# Reading an antibody interface with the cyclin-dependent kinases regulatory subunit

The starting design was an antibody Fv modelled against the cyclin-dependent kinases regulatory subunit. All structures and binding effects described here were computed, not measured in a laboratory.

Target sequence: MPAAEDRRRAVEKYQQDIWYSARYSDDEFEYRHVILPKALVKYLPKDRLAEEDEWRSLGVQQSPGWWHYERHAPEPHIMLFKRAKDKNGN

Starting design: VH: EVQLVESGGGLVQPGRSLRLSCTASGFTSSYYSISWVRQAPGKGLEWVAEILVFSDKYHTEYAESVKGRFTISRDDSKSIVYLQMNSLRTEDTALYYCTRMDIDFDDDSPIGFTLKEVWGKGTTVTVSS VL: DIQMTQSPSSVSASVGDRVTITCRASQSIGRSLNWYQQKPGKAPKLLIYAARRLQSGVPSRFSGSGSGTDFTLTISSLQPEDFASYFCQQTDDALKTFGGGTKVEME

Modelled complex:
Amino acid sequence: MPAAEDRRRAVEKYQQDIWYSARYSDDEFEYRHVILPKALVKYLPKDRLAEEDEWRSLGVQQSPGWWHYERHAPEPHIMLFKRAKDKNGN
Amino acid sequence: EVQLVESGGGLVQPGRSLRLSCTASGFTSSYYSISWVRQAPGKGLEWVAEILVFSDKYHTEYAESVKGRFTISRDDSKSIVYLQMNSLRTEDTALYYCTRMDIDFDDDSPIGFTLKEVWGKGTTVTVSS
Amino acid sequence: DIQMTQSPSSVSASVGDRVTITCRASQSIGRSLNWYQQKPGKAPKLLIYAARRLQSGVPSRFSGSGSGTDFTLTISSLQPEDFASYFCQQTDDALKTFGGGTKVEME
């Protein structure tokens, strides 16, 4: 799988350059932005949101429950994540 | 080359209000956040409030010590962020900085972006009877 | 709120010394930690972000390490311009709390 191997090598090299914003929340959701190094952006799905296994395969590390809910149109480097809150803030 | 200038500080009595302004000049990216950070005389840094630019609704956050009394807002057409400070207390006496983090996207940089953090010189608020 | 405990509160050192400053977070913050330098009468200057990434223009004698709750700023060979106050800041939670600061002063 040459494309998968190329992705894994890029992740190994650039995973630690992934930038994670602070978390912020409203009444229902918690939000986070993740900014990818340019070498990883090309492995994002085109024309759709990334599934959990897809963004984890890019080296994004966060607890379960986060989903990629929006692309930031001006800058594809930016992934917008949100996570539902429960009655206990979870 | 973003420059930040704070204004609106002064001497006020407890219980009164002030509005601080943070005026930005120079523009380097469409992704940034604006925060207020204060420093009491001879003391450390205290994060006060933040307003975001993207993500719908200009999300805001406040330190517990100011929540309910301070309101951060922005007017992007004027490149100004405001801090409305109501019900001021003596413990609010500090030098107030605004700070802006710009994220510049540039295909020529090694990772495709750079982080720039910009601070103003601060404006002094003194709350004293 | 995430509490940031910074130590020591001050250190006396000489040019050429290795200086180590620590921060401890009250809960895990991953690598979401910044280090700042502040000289008297000046605004703070970002040195390190994401626990270990050097900001552009910062000399390589500064380094950061740690993840989770325990973090370290190291100055490998103190220079005259490094006598200043240093602050950590957590950036994991929206309430981006600072540590109490460490003053590095000439012995």

Numbering runs sequentially along each chain rather than by an antibody scheme, and antibody residues are marked heavy or light.

In CDR-H3, heavy Ile103 and Phe113 lay against target Trp19 and Ile35, heavy Phe105 reached target Ile35, Glu75, His77 and Ile78, and the loop's backbone hydrogen-bonded to target Lys38. Heavy Tyr31 bonded to target His33, while CDR-H2 met target Tyr24. The light chain supplied salt bridges to target Asp17, Arg23 and Arg32.

## CDR-H3 and CDR-H2

In design 1, heavy I111L raised predicted affinity greatly. Leucine kept the isoleucine's contact with target Asp17 and its backbone bond to target Lys38, and also reached target Tyr14 and Pro37. Branching farther from the backbone probably suited this patch. Elsewhere, heavy Tyr31 settled against target His33, and heavy Lys57 gained a salt bridge to target Glu70. This became the running best.

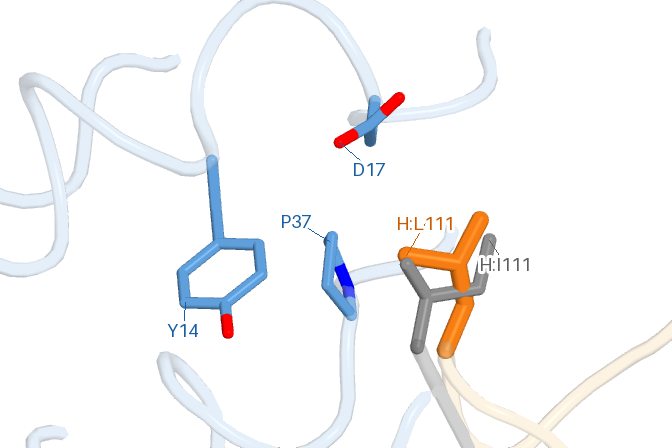
Heavy I111L, with the old side chain in gray, the new one in orange and target Tyr14, Asp17 and Pro37 in blue. These views use one predicted model apiece and draw its polar contacts as dashes; the text goes by what most predictions agree on, which may be fewer bonds.

For modelled binding, design 2's heavy F54Y was strongly detrimental. Phenylalanine had rested on target His33, whereas tyrosine found no lasting partner, and the bridge from heavy Lys57 to target Glu70 disappeared. The added hydroxyl was apparently hard to accommodate in this background.

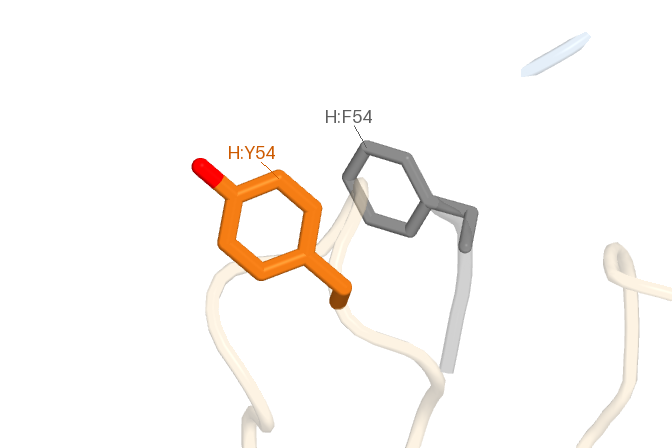
Heavy F54Y, with the old binder overlaid on the new pose and no target residue near enough to draw.

Following heavy F54Y+P110E+F113W, design 3 was predicted to bind far less tightly. Heavy Tyr54 again lacked a partner, heavy Glu110 only grazed the target, as proline had, and heavy Trp113 lost the phenylalanine's contact with target Pro37. Heavy Asp56 gained a bond to target Tyr24, but heavy Tyr31 let go of target His33 and Ile78.

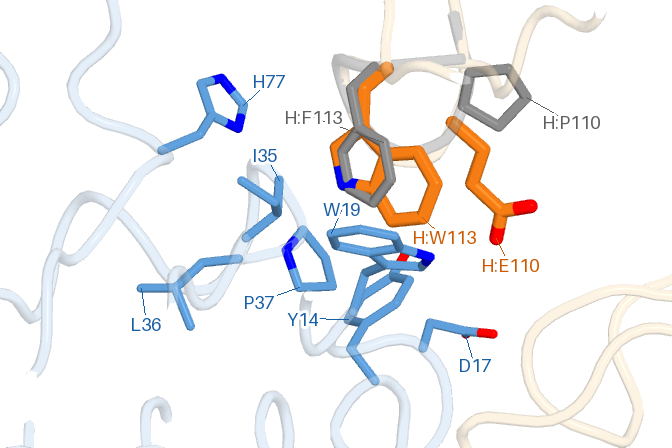
Heavy P110E+F113W with target Tyr14, Asp17, Trp19, Ile35 and Pro37.

## The light chain and CDR-H2

When design 4 introduced light R53K, the computed verdict was impairment. Lysine preserved the arginine's salt bridge to target Asp17 and also lay against that residue, so the contacts did not explain the loss.

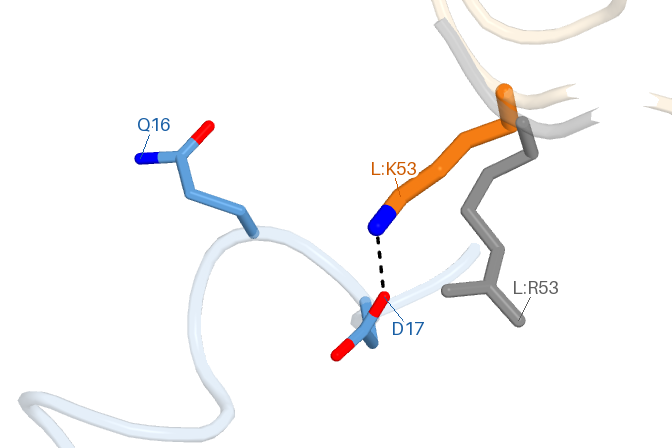
Light R53K beside target Gln16 and Asp17.

With heavy L52I+F54Y and light A94Y, design 5 rose in predicted affinity. Heavy Ile52 stayed on target Tyr24. This time heavy Tyr54 hydrogen-bonded to that tyrosine and nestled against target His33, His72 and Leu80. Light Tyr94 kept the backbone bond to target Arg23 but lost alanine's contact with target Tyr24.

Since heavy F54Y had hurt alone, its companions may have helped it settle, although no one substitution could claim the gain. All three joined heavy I111L in the running best.

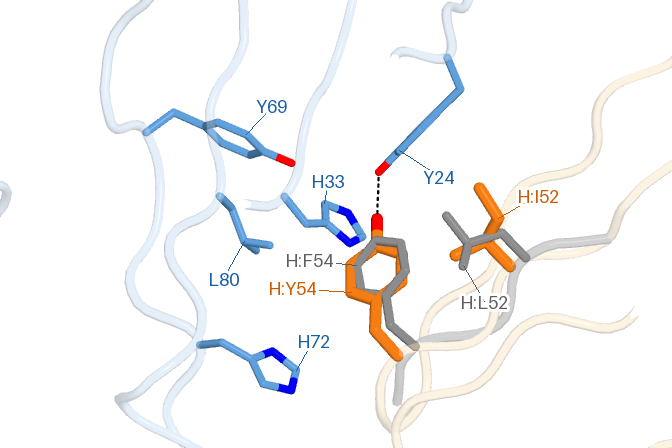
Heavy L52I+F54Y with target Tyr24, His33, Tyr69, His72 and Leu80.

## CDR-H3 and the surface around target Asp17

For predicted binding, heavy Y58F+F113W with light R53K was neutral in design 6. Heavy position 58 had no stable contact either way, and light Lys53 still paired with target Asp17. Heavy Trp113 stayed on target Trp19 and Ile35, exchanging contact with target Leu36 and Pro37 for a bond to the Leu36 backbone. Heavy Ile103 lost target Trp19. These substitutions were not kept.

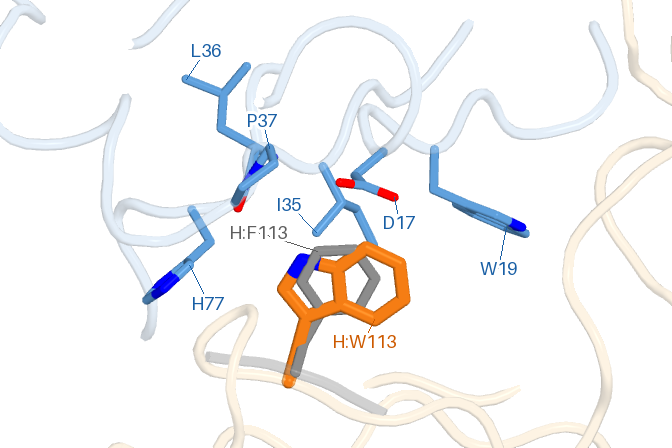
Heavy F113W among target Trp19, Ile35, Leu36 and Pro37.

After heavy D107E, design 7 was expected to bind about as tightly as the running best. The backbone bond to target Lys38 survived. The longer side chain hydrogen-bonded to target His77 but brought its negative charge near target Glu75, effects that may have cancelled.

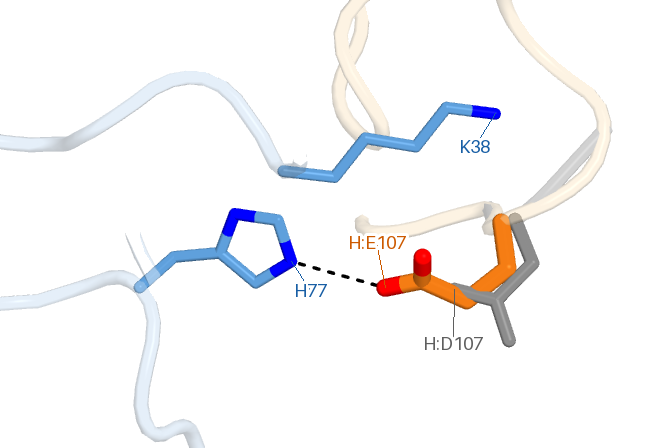
Heavy D107E with target Lys38 and His77.

When light R53K was introduced alone in design 8, the modelled verdict was essentially no change. Lysine met target Asp17 just as in design 4, so its earlier cost seemed to depend on the surrounding sequence.

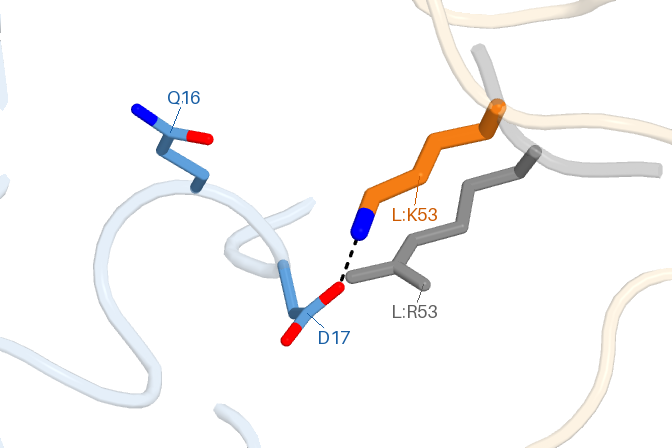
Light R53K next to target Gln16 and Asp17.

Carrying heavy K57N+F105R and light T91W, design 9 fell sharply in predicted affinity. Uncharged heavy Asn57 lost the bridge to target Glu70. Heavy Arg105 retained only target His77, plausibly because a charged group suited target Ile35 and Ile78 poorly. Light Trp91 covered target Tyr20, Ser21 and Ala22 but lost the backbone bond to the last. Heavy Met101 and Phe113 also shed contacts, and the blame could not be apportioned.

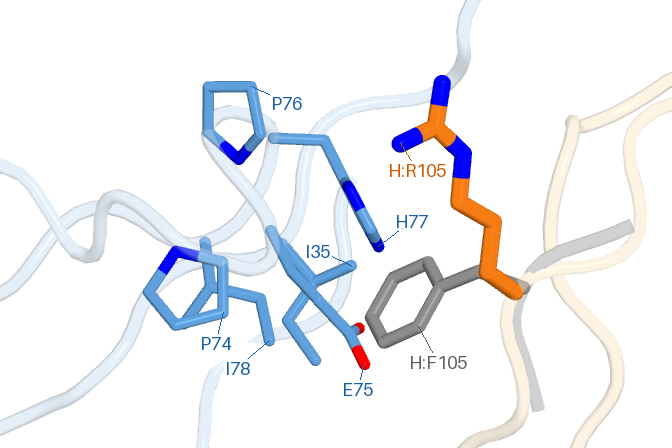
Heavy F105R with target Ile35, Glu75, His77 and Ile78.

As far as computed binding went, heavy F113W alone was neutral in design 10. Tryptophan again traded contact with target Leu36 and Pro37 for a bond to the Leu36 backbone, while heavy Tyr54 slipped from target His72 and Leu80. Either aromatic side chain seemed adequate over target Trp19 and Ile35, and phenylalanine stayed.

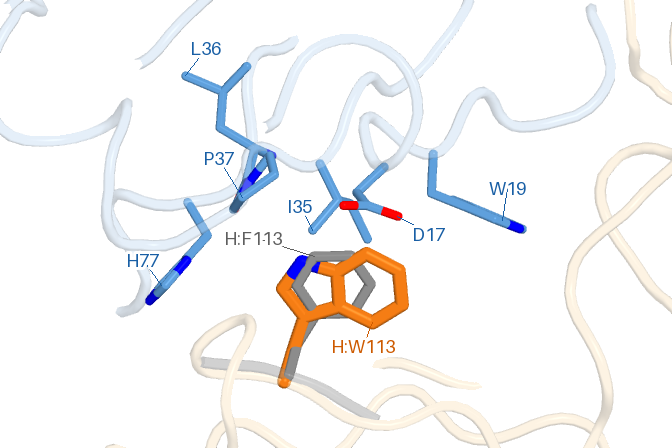
Heavy F113W beside target Trp19, Ile35, Leu36 and Pro37.

Following heavy I52V+L111G and light R31N, design 11 was predicted to bind less tightly. Each side chain shrank. Heavy Val52 fell short of target Tyr24, heavy Gly111 gave up leucine's fit against target Tyr14, Asp17 and Pro37, and light Asn31 lost the bond to the target Gln16 backbone. Some backbone bonds to target Lys38 also went. New polar contacts to target Lys38 and Glu75 apparently did not compensate.

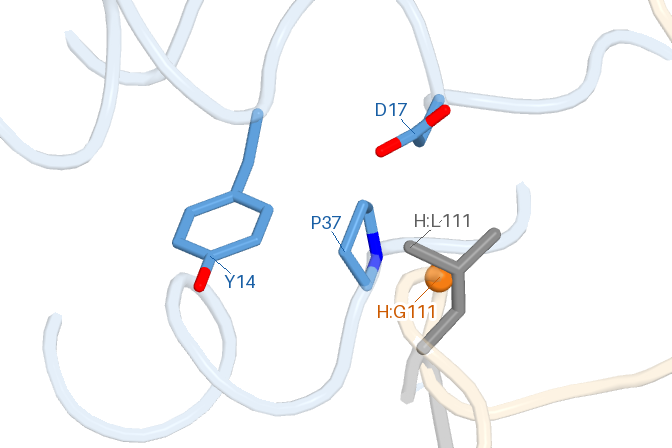
Heavy L111G with target Tyr14, Asp17 and Pro37.

With light R52S+R53K+L95P in design 12, the predicted verdict was little change. Light Ser52 abandoned the salt bridge to target Asp17, but light Lys53 maintained its own, which perhaps sufficed. Light position 95 still had no steady partner. Nearby, CDR-L3 exchanged some hydrogen bonds to target Arg23 for close packing, and heavy Glu61 lost its bond to target Ser25.

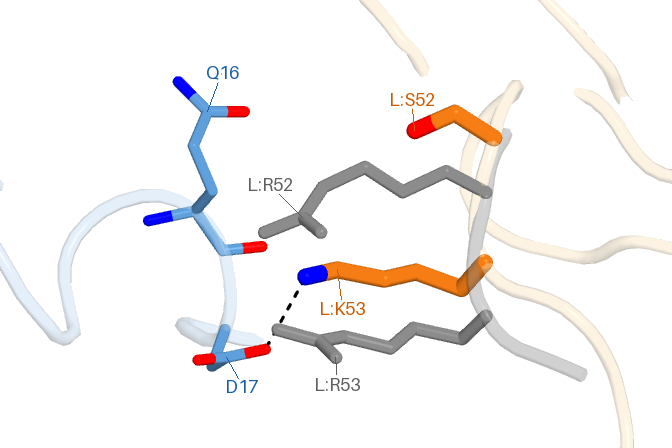
Light R52S+R53K with target Gln16 and Asp17.

When design 13 carried heavy D107E+G112Y+L115F, its predicted affinity dropped steeply. Heavy Glu107 and Phe115 preserved the old contacts, and heavy Tyr112 pressed against target Lys38, Val41 and His77, where glycine had hardly reached. However, heavy Tyr31 and Phe105 lost target Ile35, and heavy Ser109 lost its bond to target Lys38. As heavy D107E had been neutral alone, the added rings were the likelier cause, perhaps by displacing the loop.

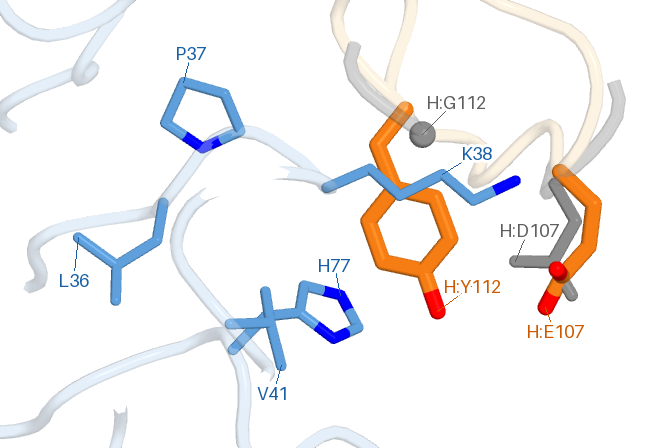
Heavy D107E+G112Y with target Leu36, Pro37, Lys38, Val41 and His77.

## The loops around target Tyr24 and His33

For modelled binding, heavy S55G with light R52S+Y94A was neutral in design 14. Heavy Gly55 lost serine's bond to target His72 and contact with target Pro74, and light Ser52 again released target Asp17. Light Ala94 regained target Tyr24 and kept the backbone bond to target Arg23, suggesting that a ring was dispensable there.

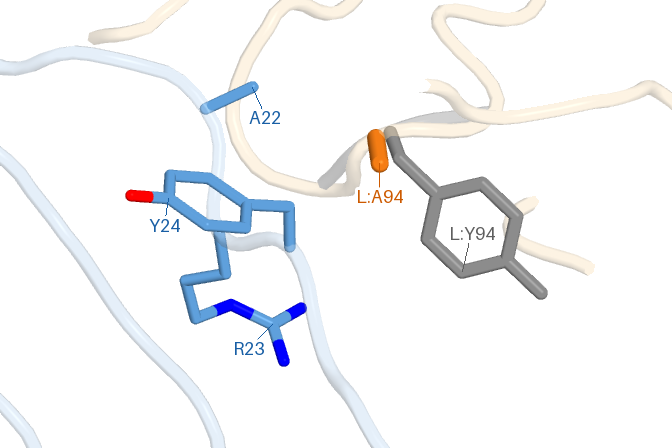
Light Y94A with target Ala22, Arg23 and Tyr24.

Following heavy Y54N+H59F+F105V, design 15 was expected to bind far less tightly. Heavy Asn54 bonded to target Tyr24 and Tyr69 but left target His33 and His72. Heavy Phe59 touched more surface but lost histidine's bond to the target Ser25 backbone. Heavy Val105, like arginine before it, held only target His77, and heavy Tyr31 lost target His33 and Ile35. Reduced aromatic coverage was a plausible cause.

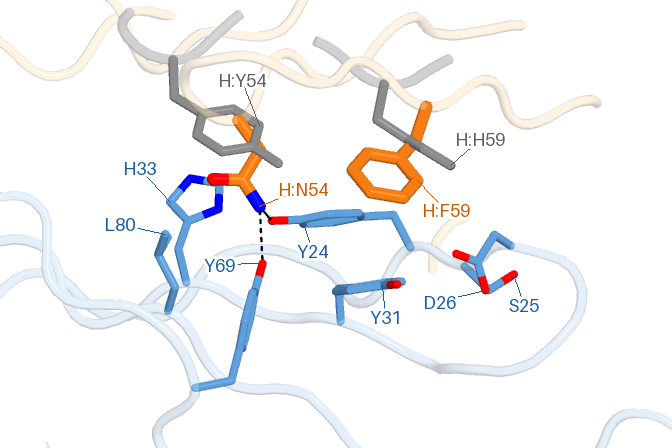
Heavy Y54N+H59F with target Tyr24, Ser25, His33, Tyr69 and Leu80.

Once heavy H59I+I103V+D107Y was introduced in design 16, the computed verdict was impairment. Heavy Ile59 stayed on target Tyr24 without bonding to target Ser25, and the shorter heavy Val103 no longer reached target Trp19. Heavy Tyr107 added contact with target His77, while heavy Tyr31 moved from target His33 and Ile35 to His72. Any of the losses could have contributed.

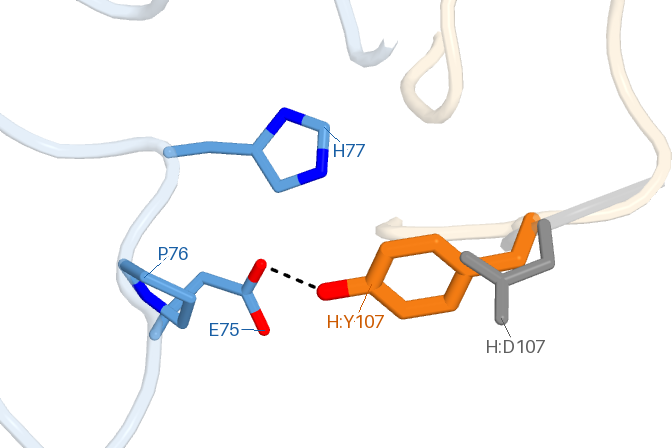
Heavy D107Y with target Glu75, Pro76 and His77.

With heavy Y54F+S55D and light Y94A, design 17 held roughly steady in predicted affinity. Heavy Phe54 kept target His33 and Leu80 but lost target Tyr24 and His72. Heavy Asp55 touched target His72 without serine's hydrogen bond, and light Ala94 retained its backbone bond. Undoing this much of design 5 at no clear cost hinted that heavy Ile52 mattered, though heavy S55D clouded the comparison.

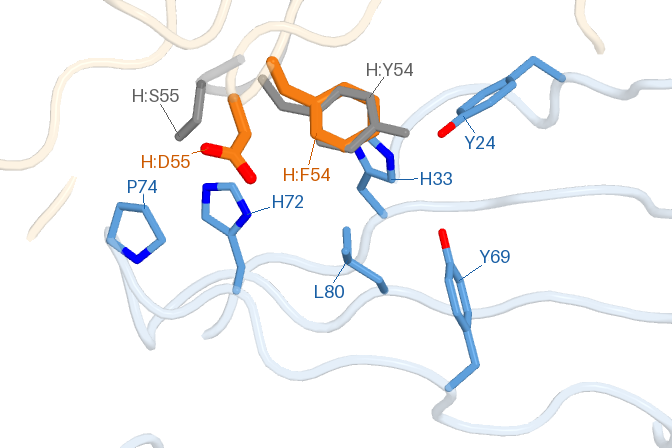
Heavy Y54F+S55D with target Tyr24, His33, His72, Pro74 and Leu80.

As far as predicted binding went, heavy D56P was detrimental in design 18. Neither residue engaged the target steadily, but neighbouring heavy Ser55 lost its bond to target His72. Proline restricts the backbone and may have reshaped CDR-H2. The missing bond alone was an unlikely explanation, since designs 14 and 17 had tolerated its loss.

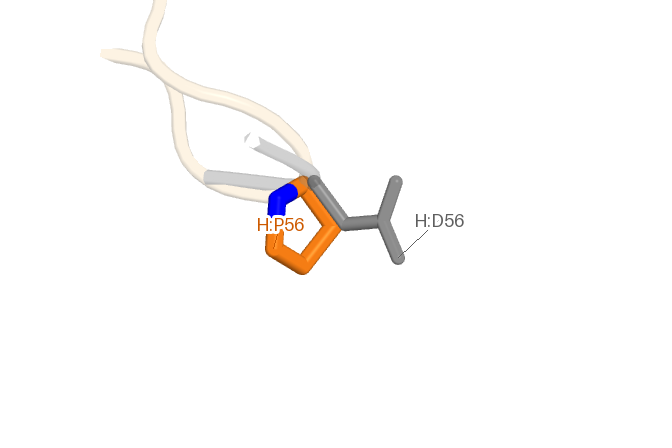
Heavy D56P, with no target residue near enough to draw.

## The whole interface

The overall best was design 5, which carried heavy L52I+F54Y+I111L and light A94Y. It was predicted to bind far better than the start, and its interface was modelled with confidence.

Final design: VH: EVQLVESGGGLVQPGRSLRLSCTASGFTSSYYSISWVRQAPGKGLEWVAEIIVYSDKYHTEYAESVKGRFTISRDDSKSIVYLQMNSLRTEDTALYYCTRMDIDFDDDSPLGFTLKEVWGKGTTVTVSS VL: DIQMTQSPSSVSASVGDRVTITCRASQSIGRSLNWYQQKPGKAPKLLIYAARRLQSGVPSRFSGSGSGTDFTLTISSLQPEDFASYFCQQTDDYLKTFGGGTKVEME

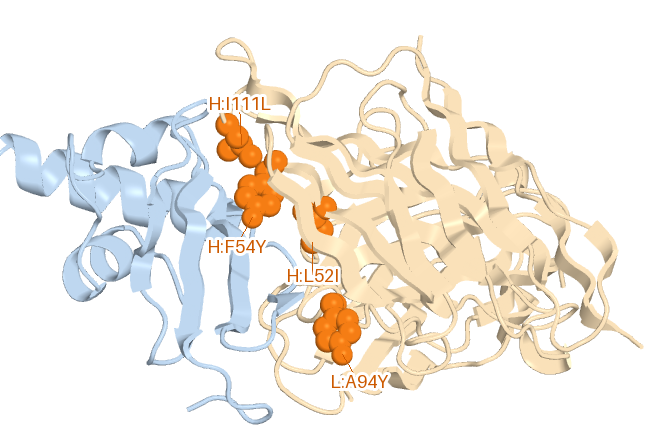
The final complex, with the target in pale blue, the binder in pale orange and side chains that differ from the start as orange spheres.

The predictions favored a hydrophobic CDR-H3 with its backbone bonded to target Lys38. The clearest evidence supported leucine at heavy 111, against target Tyr14 and Pro37. Heavy 113 accepted phenylalanine or tryptophan over target Trp19 and Ile35. Combined substitutions suggested keeping heavy Ile103 on that same patch and heavy Phe105 against target Ile35 and Ile78.

Around target Tyr24 and His33, the favored arrangement had heavy Ile52, an aromatic ring at heavy 54, heavy His59 and an undisturbed heavy Tyr31. Tyrosine at heavy 54 fared well only in designs that also had heavy Ile52. The best model also matched charges, with heavy Lys57 facing target Glu70, a basic CDR-L2 residue facing target Asp17, and light Asp92 and Asp93 facing target Arg23.

The predictions argued against proline at heavy 56 and, less directly, against shrinking the hydrophobic contact residues or adding bulk at heavy 112 and 115 together. Extra contacts tended to bring no predicted benefit when they came at the expense of existing ones.